Researcher: The target is the bacterial glycogen accumulation regulator GarA.

Target sequence: MNEYQSSEVETDESRACLVLEDGGRLELTGDEIVIGRMDPLEDIHPDIDLGALGGLEMGVSRRHAAIFLEDEKFSLEDLGSANGTIINRERVQAGDRVTLNEGDVIYLGRFKAVFQASHNDGGSL

Starting minibinder sequence: MLENMSRPARALYLLLQKYDPDMGERFLRRYEEEGGREGGERLVRLYLDYFPYMEEEYEEIKRQ

Structure prediction before any mutation:
Amino acid sequence: MNEYQSSEVETDESRACLVLEDGGRLELTGDEIVIGRMDPLEDIHPDIDLGALGGLEMGVSRRHAAIFLEDEKFSLEDLGSANGTIINRERVQAGDRVTLNEGDVIYLGRFKAVFQASHNDGGSL
Amino acid sequence: MLENMSRPARALYLLLQKYDPDMGERFLRRYEEEGGREGGERLVRLYLDYFPYMEEEYEEIKRQ
Repeated sequence: MNEYQSSEVETDESRACLVLEDGGRLELTGDEIVIGRMDPLEDIHPDIDLGALGGLEMGVSRRHAAIFLEDEKFSLEDLGSANGTIINRERVQAGDRVTLNEGDVIYLGRFKAVFQASHNDGGSL
Repeated sequence: MLENMSRPARALYLLLQKYDPDMGERFLRRYEEEGGREGGERLVRLYLDYFPYMEEEYEEIKRQ
């Protein structure tokens, strides 16, 4: 039985998501997705705001990382975060864009997420 | 400096310093620019609305 909200939502571009420790899912839509948490005194909003999910306490920067979709491949770049980004136990170096693969474990500071590149084809054959 | 802050503002400042010193410094600077009083209470509420996970720890610190 599939009762997950992300799979039942009629999303038009849900090509991938970040799976959180509590089982929640953050859909990755578009070709450039900035992940961070907002500073209430700033006008700049990340595309995915982890503030309501404990991101501040876990060391997520205002503009922490970006995920890119290019040629059907996902990659991640650290945007100069204060606490760094780790993928599968390897720190993402400044200026590097690292390919994301299914099941990769990402730490934004201490905020853990798992990358999943899944498509819901609706049972098409 | 902390002695001039209201209890709510001091509690938030200490909590922000624990998790993100840069944000703590930004809060403090804005708090001082706005003269501390009613502006500071608005700033505290703004932050707590954005970061609901802080509320229990904030109340604990405020009681001290």

Modeller: Every structure and binding outcome here comes from computation, not from experiment.

Researcher: What does D20L do to the starting binder?

Modeller: Predicted binding is greatly reduced. D20, in the loop after the binder's first helix, forms a salt bridge with target R37. Leucine has no charge to offer that arginine, and the variant cannot be placed reliably on GarA, which suggests that the charge pair helps anchor the binder. The starting design remains the template, the best design so far and the one that receives new mutations.

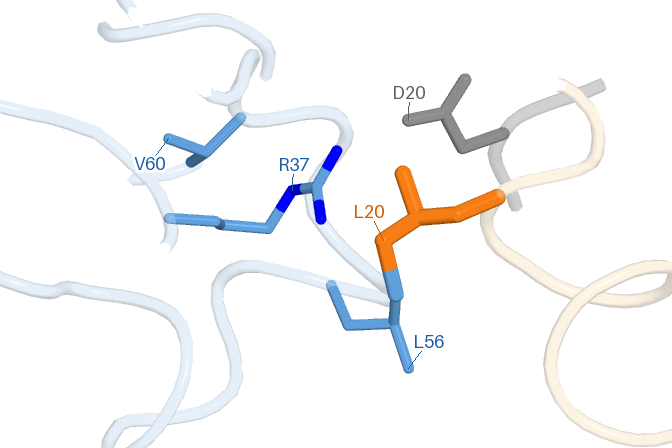
D20L near target R37, L56 and V60, with the old side chain gray, the new one orange and target residues blue. Throughout, dashed lines are the polar contacts of just the one model drawn; the text follows the consensus of the predictions, so the two can differ.

Researcher: How does Y47F+Y50T, in the binder's third helix, fare?

Modeller: It ranks better and becomes the template. Without its hydroxyl, binder residue 47 loses a hydrogen bond to target D39, but the ring still lies against P40 and L41. The smaller T50 keeps the tyrosine's contacts with target M38 and P40. Elsewhere, binder M54 gains contact with target E57, while binder Y19 and M23 lose target L56, and binder R26 sits less snugly against target E42. The nonpolar patch around P40 may prefer these side chains to two tyrosines, but neither mutation can be credited alone.

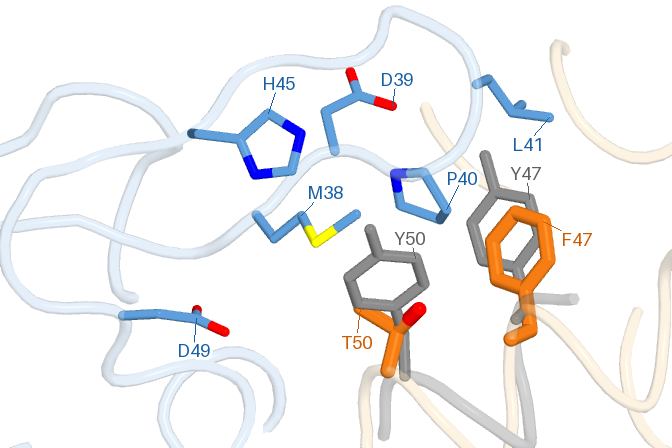
Y47F+Y50T with target M38, D39, P40 and L41.

Researcher: And F27L+F47E on that template?

Modeller: Computed binding goes down sharply, and no dependable binding mode emerges. In the template, F47 covers target P40 and L41, whereas F27, in the second helix, only grazes L41. A carboxylate is costly to bury against proline and leucine, so F47E is the likelier cause, although F27L could also disturb the binder's own core.

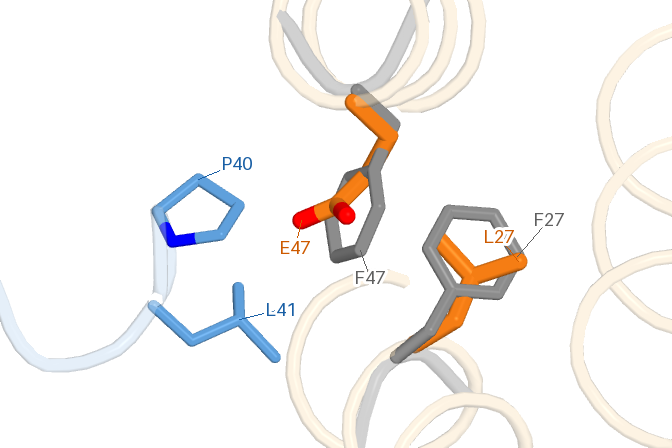
F27L+F47E laid onto the earlier design's pose, beside target P40 and L41.

Researcher: What about M23L, in the second helix?

Modeller: This mutation is expected to enhance affinity, and it is carried forward. Binder M23 rests against target D39, while L23 meets target L56 instead. A nonpolar side chain thus trades a charged neighbour for a hydrophobic one, a better chemical match that plausibly explains the gain.

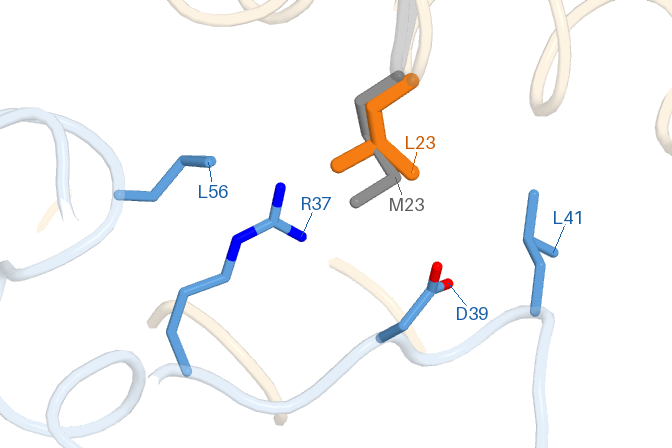
M23L among target R37, D39, L41 and L56.

Researcher: How does Y19H+L43Y compare?

Modeller: It is inferior by the score, so the template stands. H19, in the binder's first helix, still touches target E57, and Y43, in the third, leans on target L41, which the leucine hardly reaches. Binder L23 shifts from target L56 to L41, and binder M54 loses its backbone hydrogen bond to target E57. These changes may outweigh a new salt bridge between binder R30 and target E42, though the two mutations' effects cannot be separated.

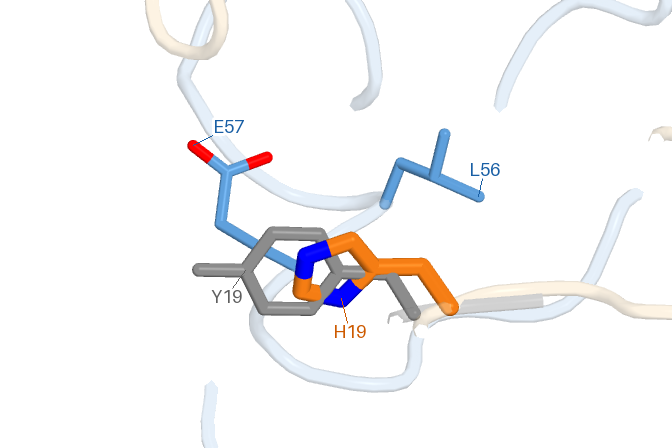
Y19H beside target L56 and E57.

Researcher: What happens with F51Y+M54F?

Modeller: The variant ranks worse. F51, in the loop before the binder's fourth helix, nestles among target R37, P40, G51 and L56. Tyrosine keeps the last three contacts and makes hydrogen bonds to R37 and the backbone of target M38. In the fourth helix, F54 touches target L56 as well as E57, but lacks the methionine's backbone hydrogen bond to E57. New hydrogen bonds need not pay, since polar groups must shed water to form them, and the ring at 54 may fit awkwardly. The contacts do not settle which matters more.

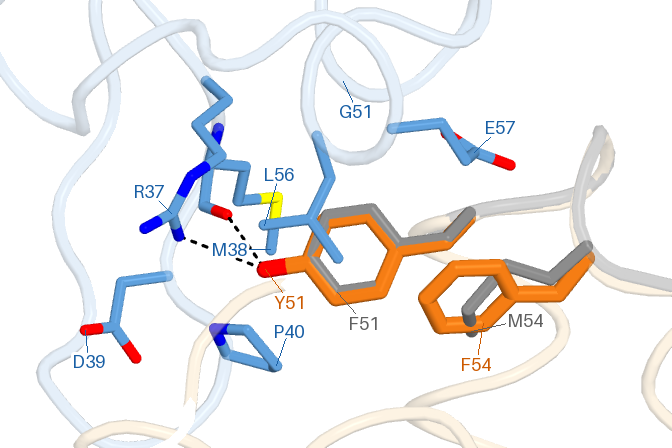
F51Y+M54F with target R37, M38, P40, G51, L56 and E57.

Researcher: And L23A+F51L?

Modeller: Predicted binding is much reduced, with no trustworthy placement of the binder. The template's L23 and F51 both meet target L56, and F51 also spans target R37, P40 and G51. Shrinking both side chains probably removes too much of the surface that fits around L56, even though the replacements are still hydrophobic.

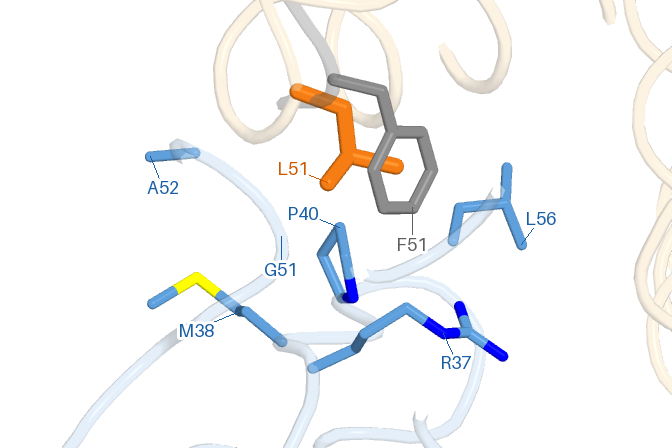
F51L near target R37, P40, G51 and L56.

Researcher: What does T50Y+Y53F give?

Modeller: It ranks far worse, and its position on GarA is uncertain. In the template, T50 contacts target M38 and P40, and Y53, in the fourth helix, lies along target A52, L53 and G54. The starting design accommodates tyrosine at 50, so bulk there is not a sufficient explanation. That ring may fit poorly alongside the mutations adopted since, or the hydroxyl of Y53 may matter; the contacts leave this open.

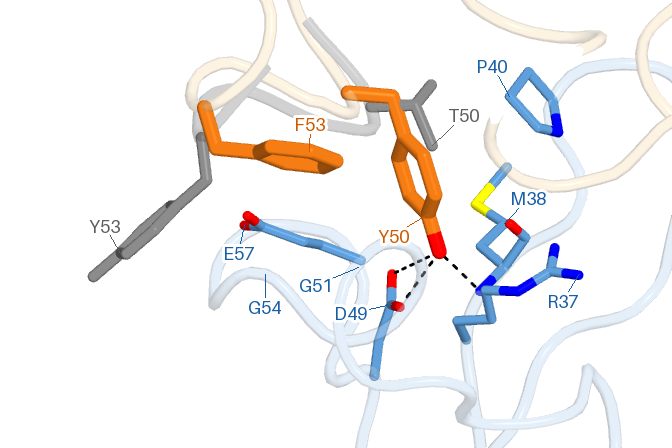
T50Y+Y53F with target M38, P40, G51, G54 and E57.

Researcher: How about L43A+L46I, both in the third helix?

Modeller: The pair is expected to reduce affinity greatly, and no convincing complex is predicted. Binder L46 sits against target P40, while L43 merely brushes target L41. These modest contacts hardly explain so large a drop. Alanine removes bulk and isoleucine branches close to the backbone, so together they may upset how this helix is seated in the binder.

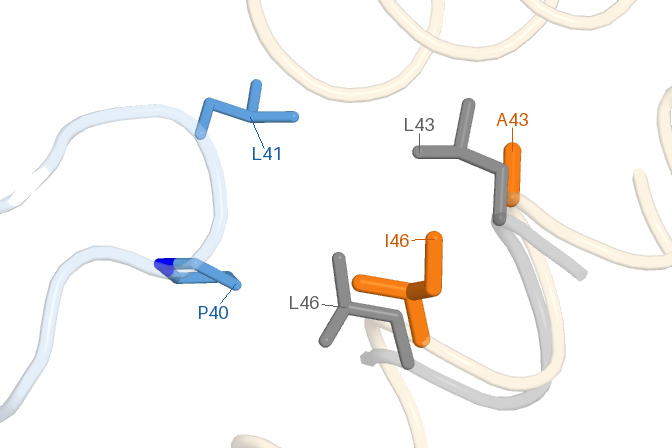
L43A+L46I laid onto the earlier design's pose, next to target P40 and L41.

Researcher: What is the result of L23F+F51M?

Modeller: Computed binding goes down steeply. Binder residue 23 leaves target L56 for D39 and P40. Binder M51 retains L56 but loses the ring's contacts with target R37, P40 and G51. Binder Y19 picks up L56, while M54 loses its backbone hydrogen bond to target E57. Apparently a ring at 23 cannot stand in for one at 51, where a flexible methionine covers less of the target.

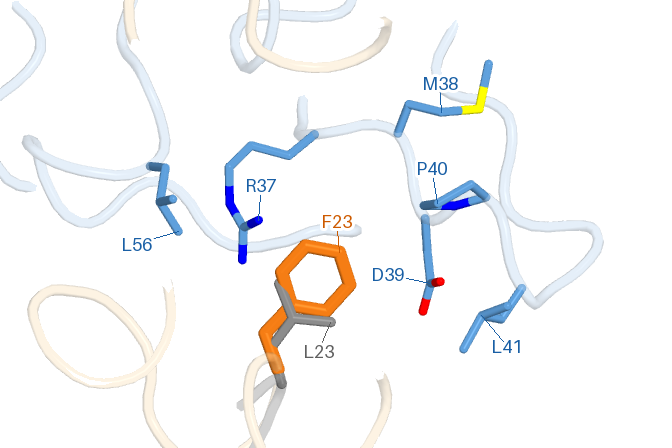
L23F among target R37, D39, P40, L41 and L56.

Researcher: And Y53T+M54L, in the fourth helix?

Modeller: This variant is superior by the score and becomes the template. Binder T53 gives up target A52 but stays against L53 and G54, and adds hydrogen bonds to the target's G54 backbone and to E57. Binder L54 still touches E57, though without the methionine's backbone hydrogen bond. Threonine holds its hydroxyl close to the main chain, which seems to suit these polar partners, but the leucine may contribute too.

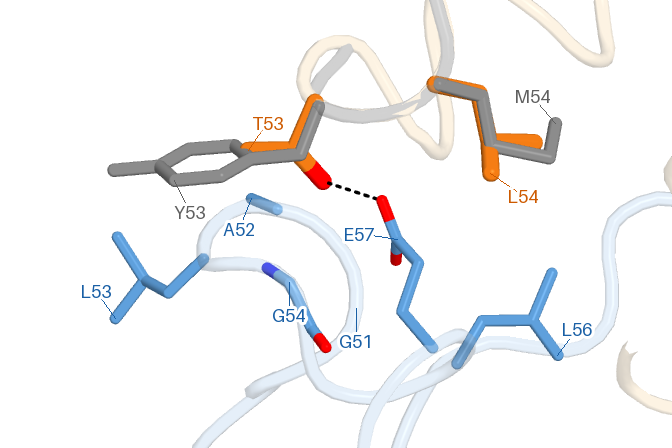
Y53T+M54L with target A52, L53, G54, L56 and E57.

Researcher: What does L15V+D49N do to the new template?

Modeller: Predicted binding is essentially unchanged, and the mutations are not kept. Binder positions 15, in the first helix, and 49, in the third, have no lasting contact with GarA before or after. A smaller hydrophobic side chain and the loss of a charge appear to be tolerated there.

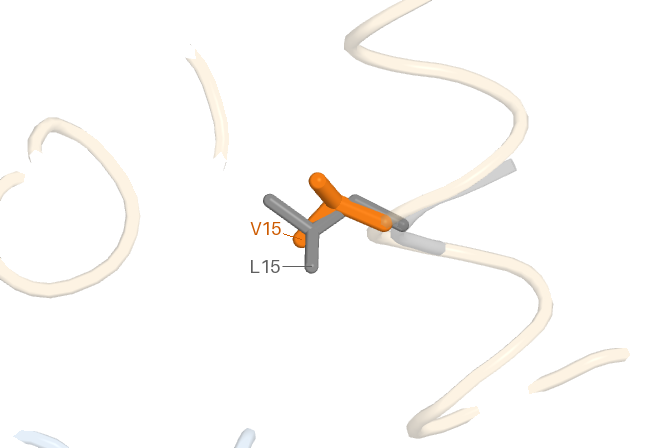
L15V, with no target residue close enough to be drawn.

Researcher: How does E34V+G36S rank?

Modeller: About level with the template, which stays. Binder E34 is in the second helix and G36 in the following loop. Neither they nor their replacements engage the target steadily, which probably explains the indifference.

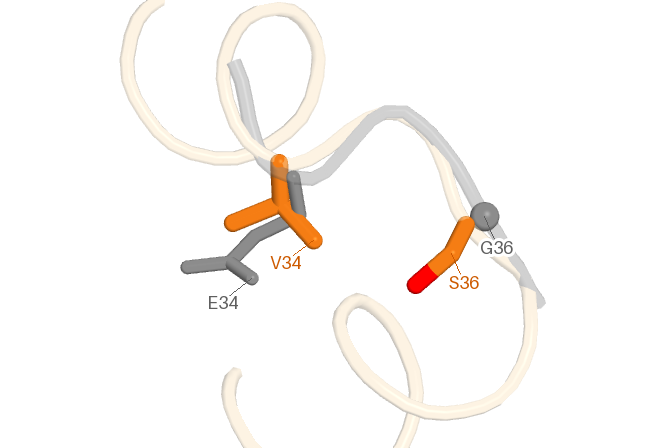
E34V+G36S, with no target residue near enough to show.

Researcher: What about V44I?

Modeller: Computed binding holds about steady, so valine stays. Isoleucine adds a carbon at this position in the binder's third helix, but neither side chain makes persistent contact with GarA.

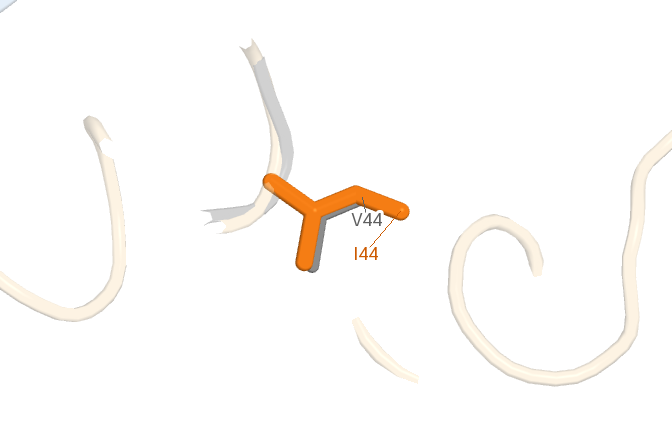
V44I, with no target residue within drawing range.

Researcher: And Y19N+D20Y?

Modeller: It is far inferior by the score, and the binder finds no well-defined position. The pair removes both the Y19 ring that lies against target E57 and the D20 carboxylate that pairs with target R37. As with D20L, an uncharged residue at 20 accompanies a large loss. That again points to the salt bridge, although Y19N may add to the damage.

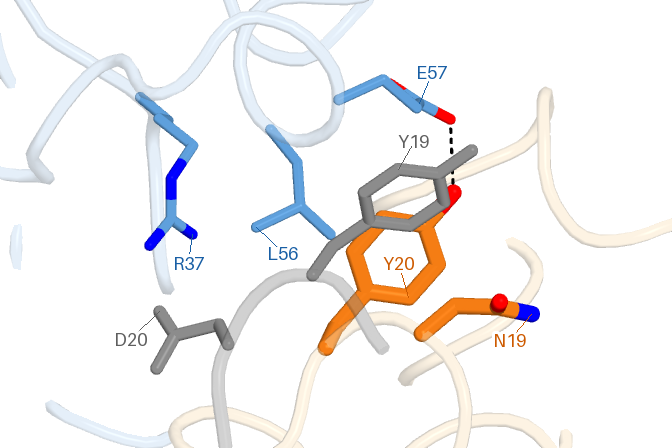
Y19N+D20Y beside target R37, L56 and E57.

Researcher: What does G36S do by itself?

Modeller: It is expected to leave affinity about the same, and is not adopted. Neither glycine nor serine in this binder loop makes steady contact with the target, and the loop seems able to accept a small side chain.

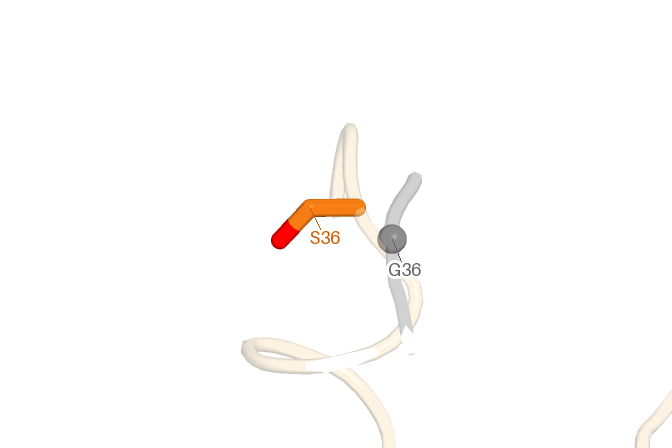
G36S, with no target residue close enough to appear.

Researcher: How does L46A+F51Y fare?

Modeller: It ranks about the same, so the template is retained. Binder A46 only skims target P40, against which the leucine rests. Y51 keeps the ring's contacts with target R37, P40, G51 and L56, adding hydrogen bonds to R37 and the M38 backbone, and binder R26 gains contact with target L41. Gains and losses may cancel, or both may be small. Tyrosine can therefore be accommodated at 51, but neither this variant nor F51Y+M54F shows an advantage for it.

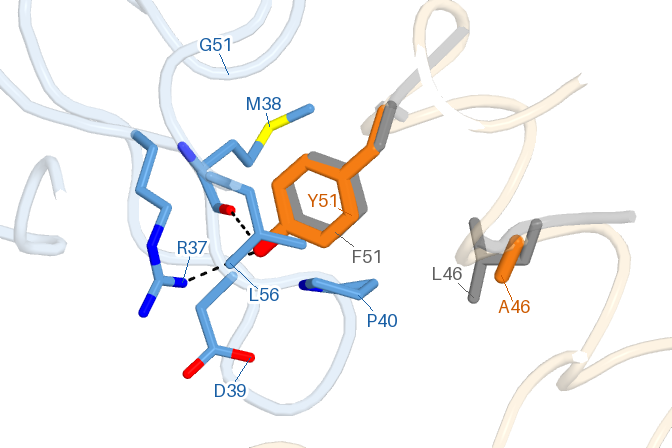
L46A+F51Y with target R37, M38, P40, G51 and L56.

Researcher: And E33R?

Modeller: Predicted binding is practically unchanged, and glutamate stays. The mutation reverses a charge in the binder's second helix, but neither side chain has a regular partner on GarA, so there is presumably little to gain or lose.

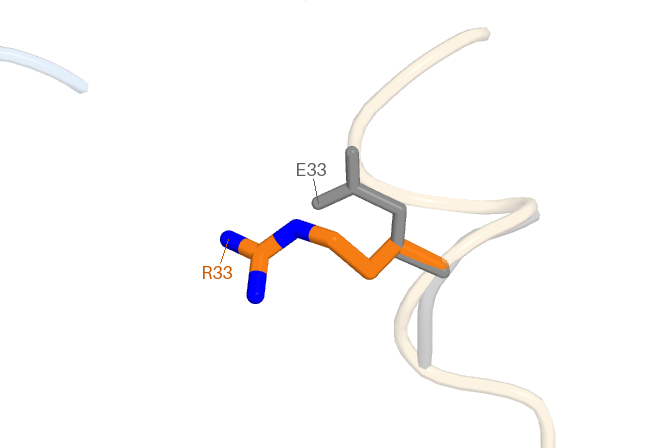
E33R, with no target residue near enough to be drawn.

Researcher: Which design is best overall?

Modeller: The template carrying M23L+Y47F+Y50T+Y53T+M54L. It ranks far better than the start, and its interface is predicted with confidence.

Final sequence: MLENMSRPARALYLLLQKYDPDLGERFLRRYEEEGGREGGERLVRLFLDTFPTLEEEYEEIKRQ

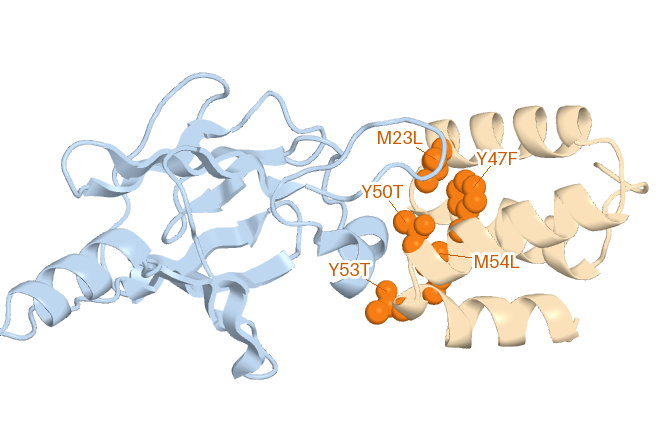
The whole final complex, with the target pale blue, the binder pale orange and side chains that differ from the start as orange spheres.

Researcher: What does this target want from a binder?

Modeller: The predictions favor hydrophobic cover for two target patches, around P40 and L56, flanked by polar partners. On the binder, an aspartate at 20 pairs with target R37, the requirement most directly supported by a single mutation. Binder R26 forms salt bridges with target D39 and E42 despite the nearby positive charge of target R62, though no variant tests it.

For the target's M38, P40 and L41, the favored binder offers L46, F47 and a compact T50, with R30 also touching L41. Leucine at binder position 23 meets target L56, and an aromatic ring at 51 links the two patches. In the binder's fourth helix, P52 rests on target A52, a small hydrogen-bonding T53 engages target G54 and E57, and L54 joins binder Y19 against E57. The support for F47 with T50, and for T53 with L54, applies to each pair together.

The predictions disfavor removing the charge at binder position 20. With less certainty, because the mutations come in pairs, they also argue against an acid at 47, a nonaromatic residue at 51, alanine or phenylalanine at 23, and the combinations L43A+L46I, T50Y+Y53F, Y19H+L43Y and F51Y+M54F. The mutations tried away from the interface, at 15, 33, 34, 36, 44 and 49, leave computed binding about where it is.